Minibinder design against ketosteroid isomerase

The binder covered a surface of ketosteroid isomerase from Actinomycetes that combined strands and loops with several helices, including those near the C-terminus. Much of it was hydrophobic, with charged side chains along the way.

Target sequence: MPTPTPSAVFEALIHGIATGRRDRLHELYAENAEVRHAFGMVGTTAWHGSDEIREHFASPAAAALQFDVANLVIHRTDDPEVVIGEFDYHALIVATGKRFEVANIVVMRVRDGKIVESRDYHNHLALAHAVGRLPEVVAALG

Starting binder, 64 residues: SRKERRKRQREFMKRLLKAMKKALDNGDADTEEIAAAFLVFAYFNGVYFDFDLIDELADFLRRR

Folding the sequences together gives this model.
Amino acid sequence: MPTPTPSAVFEALIHGIATGRRDRLHELYAENAEVRHAFGMVGTTAWHGSDEIREHFASPAAAALQFDVANLVIHRTDDPEVVIGEFDYHALIVATGKRFEVANIVVMRVRDGKIVESRDYHNHLALAHAVGRLPEVVAALG
Amino acid sequence: SRKERRKRQREFMKRLLKAMKKALDNGDADTEEIAAAFLVFAYFNGVYFDFDLIDELADFLRRR
Repeated sequence: MPTPTPSAVFEALIHGIATGRRDRLHELYAENAEVRHAFGMVGTTAWHGSDEIREHFASPAAAALQFDVANLVIHRTDDPEVVIGEFDYHALIVATGKRFEVANIVVMRVRDGKIVESRDYHNHLALAHAVGRLPEVVAALG
Repeated sequence: SRKERRKRQREFMKRLLKAMKKALDNGDADTEEIAAAFLVFAYFNGVYFDFDLIDELADFLRRR
């Protein structure tokens, strides 16, 4: 069976998120994979290894949102293991019915059909604004 | 380190609840809106969801 390309793995991640099949998303990642969110509100956040990544996707907090994905563009790079994807989340806040859109970039390294490294860039300002709690976020940051 | 990162995240979430309590007390938000915001921010910031944070949110929600 052919090993999936980095672009195919990126598409599988995005479609898994959009279909809400979060219980198996960790299977796309290598056992020792690293995921980083460099633009986190309280500094860089990282998950090391498949257990932490599974915990993130299985977090009860994930049920607060439903995602649809639009405008996916995948860029190949000079390194055949590395792709960069741009995409928009069209999100629903389940409890309130409020909808919002945020743009994202992910820089992903894929080896042997598995994600070994991912740097995820999310628009936390747009998120805070859309949720309507921006003043409280500013106060919490100090 | 992983421990220090989780500590920073937990402290942020606790300060966020404190700030949102003011909005709840003023009638500017209801319990459902605050709970939703808490969970959204916890998820996007990769907050490790432990008993302390669950208890903080539950205590916050019961005090109306």

All structures and outcomes here came from computer prediction, and none was measured. Each candidate was made from the baseline, the best design up to that point, and compared with it.

1. Y43H and F44R altered the binder's second helix, where Y43 had rested against target H56, A61 and A62, and F44 against target L65, F67 and L127. Predicted binding was greatly reduced. The candidate could not be placed reliably, probably because polar side chains, one of them charged, suited this greasy patch poorly.

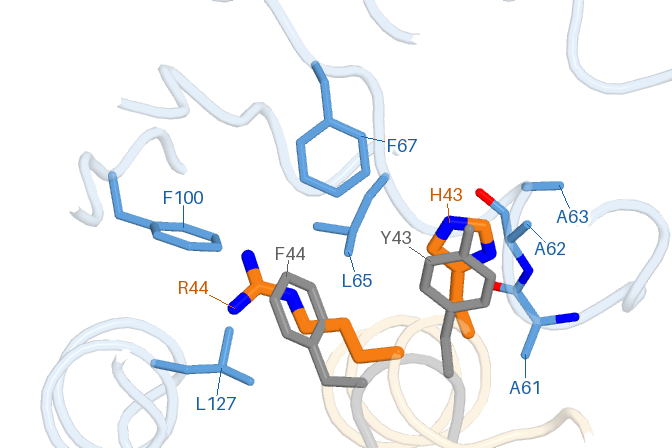
Y43H and F44R overlaid on the earlier pose, with old side chains gray, new ones orange and target residues, including A61, L65, F67 and L127, blue. Throughout, dashed lines are the polar contacts of just the one model drawn; the text counts only contacts that most of the models share.

2. R5K changed a first-helix arginine that touched target T45 and hydrogen-bonded to the target's A46 backbone, while G46L replaced a loop glycine grazing target T45, W47 and H56. The pair ranked far worse, with no dependable binding position. Leucine may have crowded the turn or resisted a backbone shape open to glycine, though lysine could also have contributed.

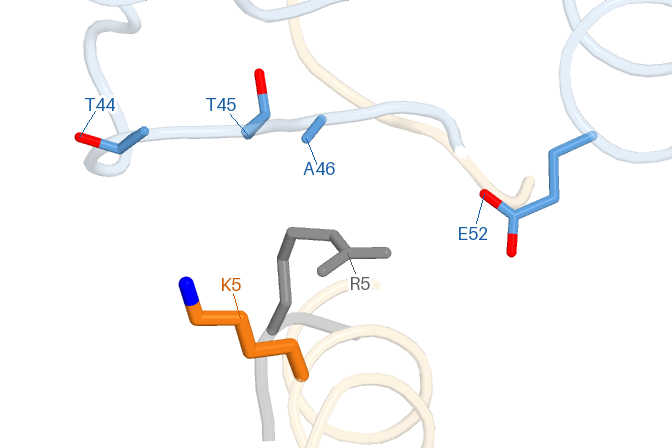
R5K beside target T44, T45, A46 and E52.

3. R5E reversed the charge on that arginine, and F41Y added a hydroxyl to a second-helix ring lying among target M41, L127, A128, V131, R133 and V137. Predicted binding improved, and this became the baseline. Binder E5 formed a salt bridge with target R36, while binder Y41 kept much of the hydrophobic contact and hydrogen-bonded to the backbone of target A128 and G132. Either new polar interaction could have helped.

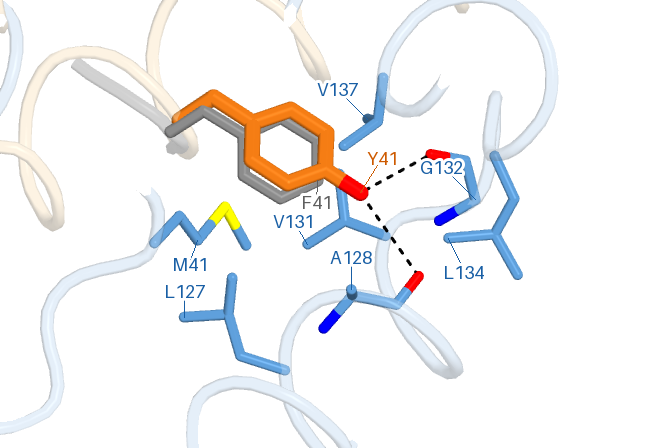
F41Y among target M41, A128, V131, G132 and V137.

4. Y41L removed that tyrosine's ring and hydroxyl, and N45Y enlarged a second-helix residue that only brushed target M41 and T45. Together they were predicted to diminish binding sharply, and the complex was left uncertain. Leucine could not supply the tyrosine's hydrogen bonds, and the added bulk at binder position 45 may have compounded the loss.

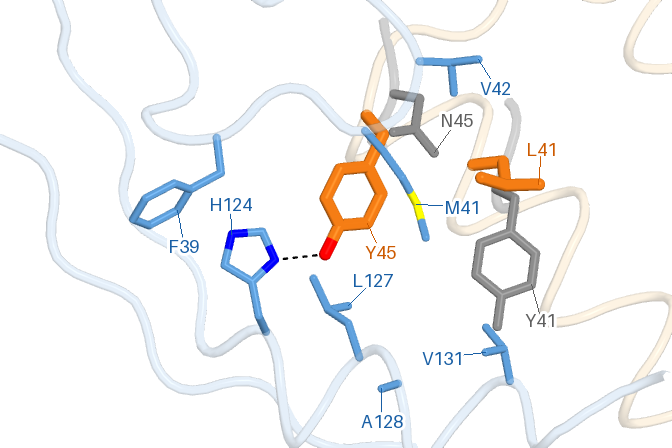
Y41L and N45Y near target M41, H124, L127, A128 and V131.

5. Q9N shortened a first-helix side chain that leaned on and hydrogen-bonded to target T45, and I34Y replaced a second-helix residue touching target R133. The candidate ranked worse. Binder N9 kept the hydrogen bond but lost the packing, and binder Y34 found no lasting partner, so reduced surface contact was a plausible cause.

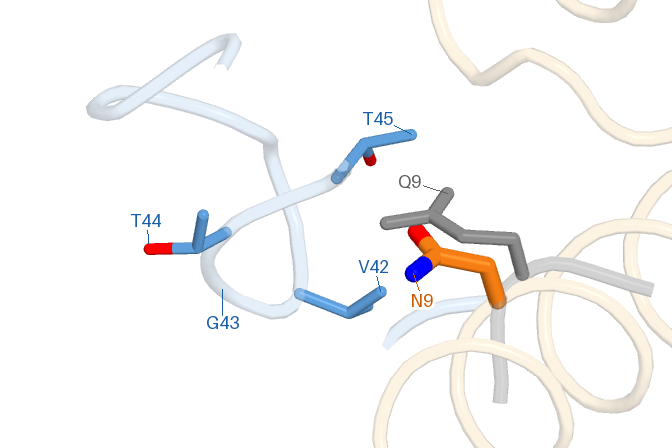
Q9N next to target V42, G43, T44 and T45.

6. R2A and A19F changed first-helix residues that touched target H48 and E136, respectively. Predicted binding was essentially unchanged, and the baseline was kept. Binder A2 still met target H48, and binder F19 spread across target E136, A139 and A140. There was evidently room for a ring, but the extra contact brought no net gain in this pairing.

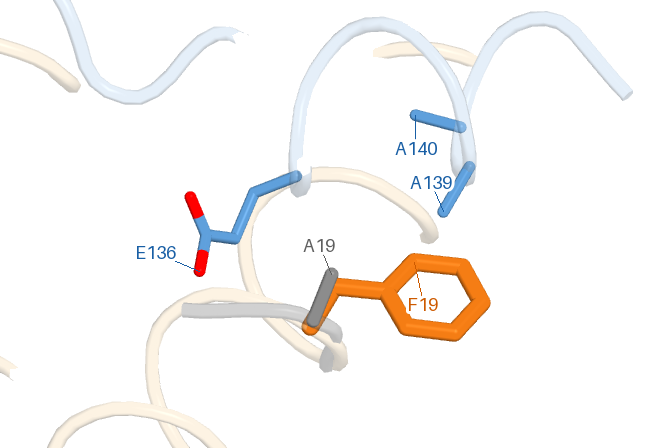
A19F alongside target E136, A139 and A140.

7. V47I and F49L altered the loop after the binder's second helix, where neither residue had consistently reached the target. The pair was predicted to boost binding, and both were carried forward. Binder I47 just grazed target V42 and T45, and binder L49 target S59 and A61. These faint contacts explained little, but the loop may have reseated the binder, whose F12 now reached target V137 and whose F44 reached target Y89.

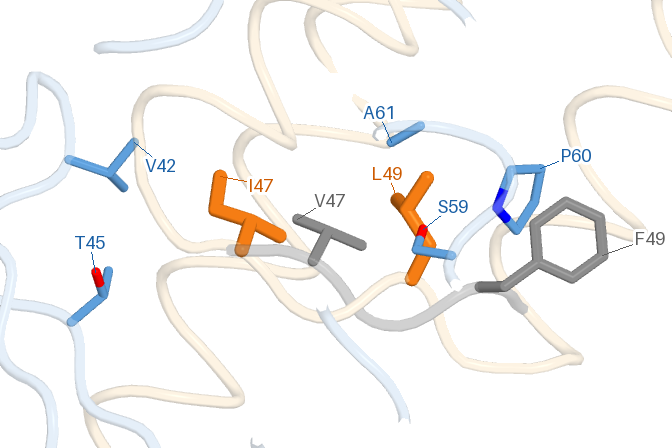
V47I and F49L near target V42, T45, S59 and A61.

8. A36G removed a second-helix methyl lightly touching target I93 and T96. It came with N45Y, at an asparagine that now lay against target M41 and hydrogen-bonded to its backbone. Predicted binding was reduced. Binder Y45 touched target M41 and H124 without that bond, and binder Y41 lost contact with target M41 and L127. The bulky ring may have displaced its neighbor, and glycine may have loosened the helix.

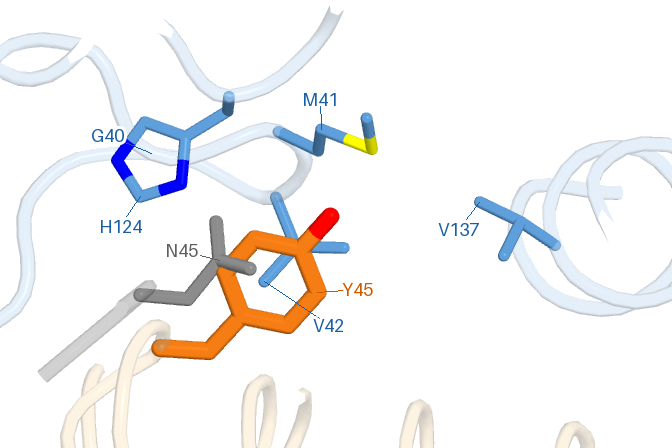
N45Y beside target G40, M41, V42 and H124.

9. V40T put a hydroxyl on a second-helix residue nestled against target L65, I93 and V131, and N45Y again replaced the asparagine bonded to target M41. This combination ranked far worse. Binder T40 lost target I93, and binder Y45 again lacked the asparagine's hydrogen bonds. The steeper drop than in candidate 8 suggested a cost to placing a polar group among these hydrophobic side chains.

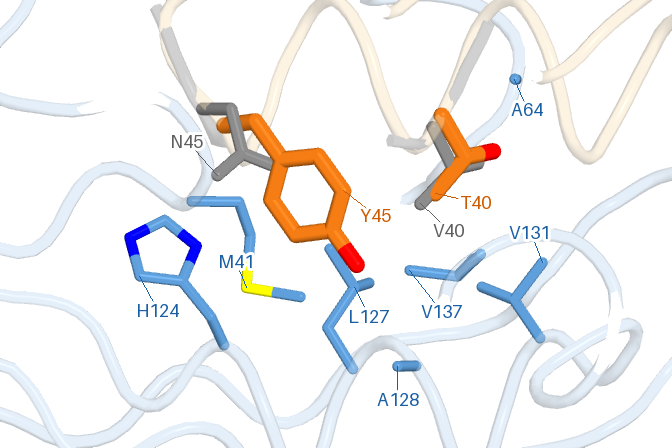
V40T and N45Y with target M41, A64, H124, L127 and V131.

10. E5I replaced a glutamate that in this baseline only skimmed target T44, T45 and A46. F44M replaced the ring seated among target L65, F67, Y89, F100, V102, H122 and L127. The ranking hardly moved, so neither was adopted. Binder M44 retained target L65, F67 and L127, while binder I5 settled against target G43 and T44. Flexible methionine apparently filled enough of the pocket, although gains elsewhere could have masked a loss.

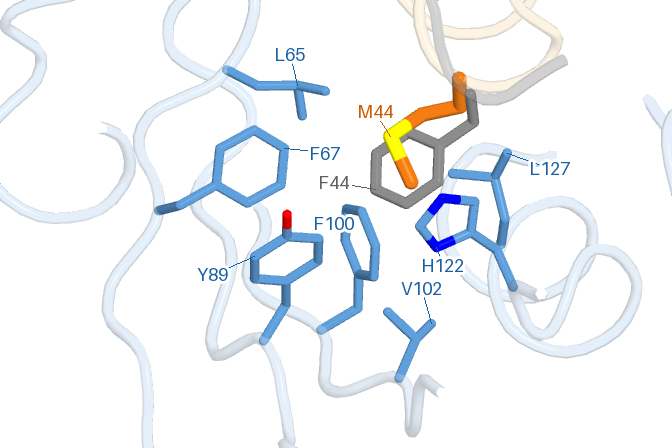
F44M among target L65, F67, Y89, F100 and L127.

11. D28Q and Y48T changed two binder loops, where D28 made a backbone hydrogen bond with target R133, and Y48 touched and hydrogen-bonded to target E55. Predicted binding stayed level, as did the choice of baseline. Binder Q28 kept the backbone bond, which needed no particular side chain. Binder T48 touched target E55 without a hydrogen bond, suggesting that this bond mattered little.

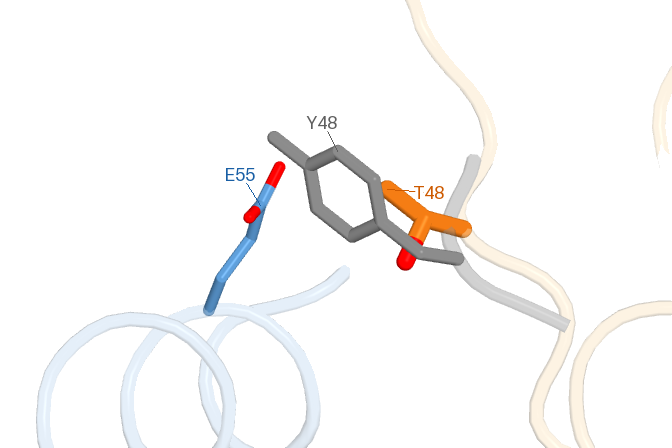
Y48T next to target E55.

12. R6H replaced a first-helix arginine salt-bridged to target E52, and F44I put a branched side chain into the phenylalanine's pocket. Predicted binding fell steeply. Binder H6 made no persistent contact, and binder I44 reached only target L127. Isoleucine, branching close to the backbone, probably lacked methionine's reach, and the lost salt bridge may have added to the cost.

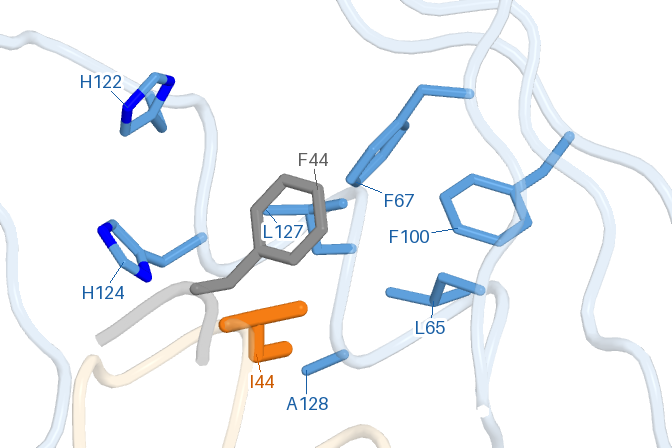
F44I with target L65, F67, F100, H122 and L127.

13. L39V shortened a second-helix leucine lying against target A61 and A64, and F44V shrank the same pocket-filling ring. The result ranked far below the baseline. Binder V39 kept only target A61, and binder V44 only target L127. As with isoleucine, hydrophobicity seemed insufficient without the length to enter the pocket.

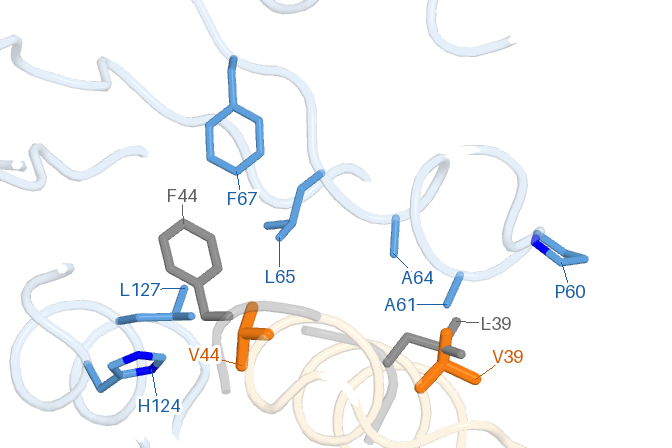
L39V and F44V near target A61, A64, L65, F67 and L127.

14. A19I enlarged the alanine touching target E136, and E32P changed a second-helix glutamate at the fringe of target A95. Binding was predicted to be much weaker, with no trustworthy placement. Because phenylalanine had fitted at binder position 19, size alone was an unlikely cause. Proline may have distorted its helix, or isoleucine's branching may have fitted badly.

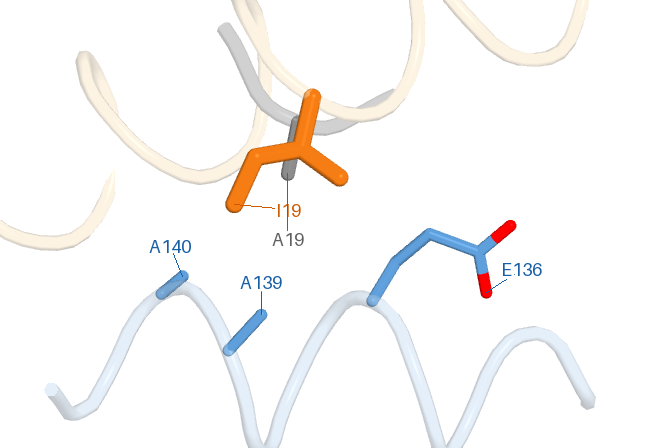
A19I beside target E136, A139 and A140.

15. F12L and L16H changed the first helix's hydrophobic face, where F12 contacted target V42, V137, A140 and L141, and L16 contacted target E136 and V137. The candidate ranked far worse, and its position on the target was unresolved. A smaller side chain beside a more polar one probably weakened the grip on the target's last helix.

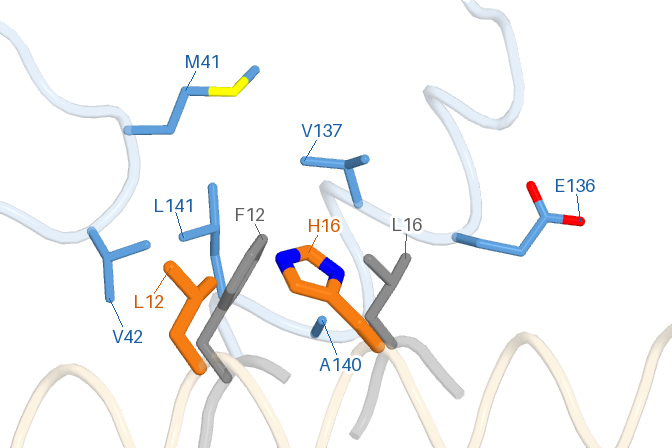
F12L and L16H overlaid on the earlier pose, near target V42, E136, V137, A140 and L141.

16. I54E and F60V altered the third helix, where I54 touched target P60 and F60 had no regular target partner. Predicted binding improved, making this the baseline. Binder E54 only skirted target P60, and binder V60 stayed clear of the target. The contacts did not explain the gain, which may have arisen within the binder's own fold.

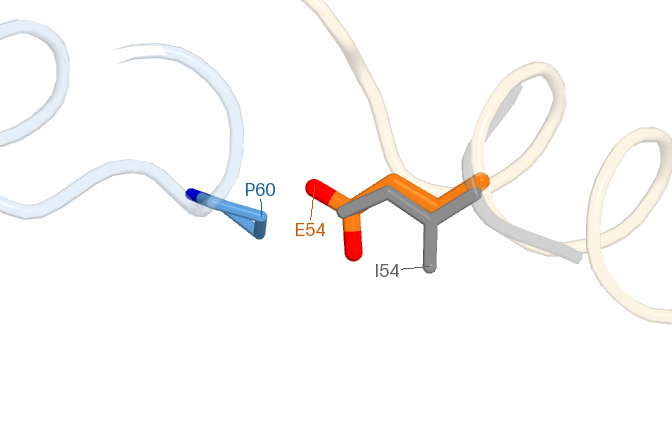
I54E next to target P60.

17. E5D shortened a glutamate that was once more salt-bridged to target R36, and F12V shrank the ring against target V42, V137, A140 and L141. The mutations were predicted to diminish binding greatly. Binder D5 lost the bridge, and binder V12 kept only target V42 and A140. Candidate 10 had managed without an acid at binder position 5, so the missing ring was the likelier cause, though it was never tested alone.

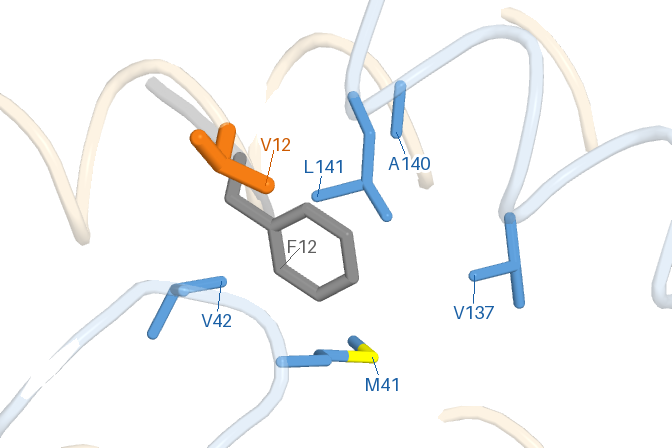
F12V among target M41, V42, V137, A140 and L141.

Candidate 16 was the best overall and ranked far better than the start, with a confidently predicted interface. It carried R5E, F41Y, V47I, F49L, I54E and F60V.

Final binder: SRKEERKRQREFMKRLLKAMKKALDNGDADTEEIAAAFLVYAYFNGIYLDFDLEDELADVLRRR

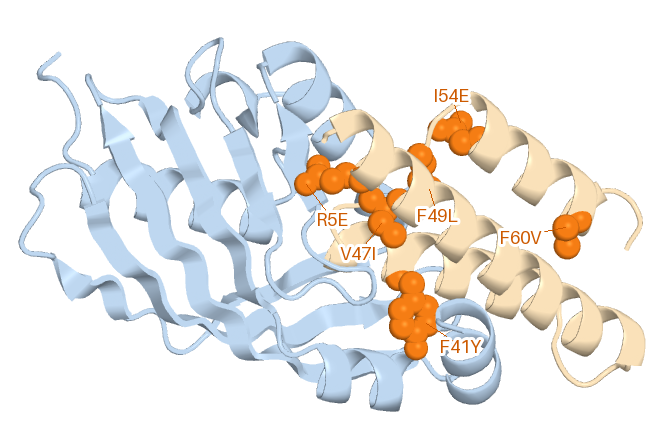
The final complex, with the target pale blue, the binder pale orange and side chains differing from the start as orange spheres.

The predictions favored a hydrophobic core with well-placed hydrogen bonds, although paired mutations left individual contributions uncertain. Binder position 44 wanted a side chain long enough to reach target L65 and F67, either phenylalanine or apparently methionine. Position 41 suited tyrosine, which combined packing with bonds to the target backbone at A128 and G132. Position 12 suited a large ring against target V42, V137, A140 and L141. The favored binders also kept hydrophobic L16, L39 and V40, aromatic Y43, and N45 for its bond to target M41. Around this core, binder E5 and R6 complemented target R36 and E52, while binder positions 2, 28 and 48 tolerated the substitutions tried.

The predictions disfavored candidates with short branched residues at binder position 44, smaller ones at 12, polar groups in the hydrophobic patches, or tyrosine at 45. Replacing binder G46 with leucine, or putting proline or glycine in the second helix, also accompanied predicted losses.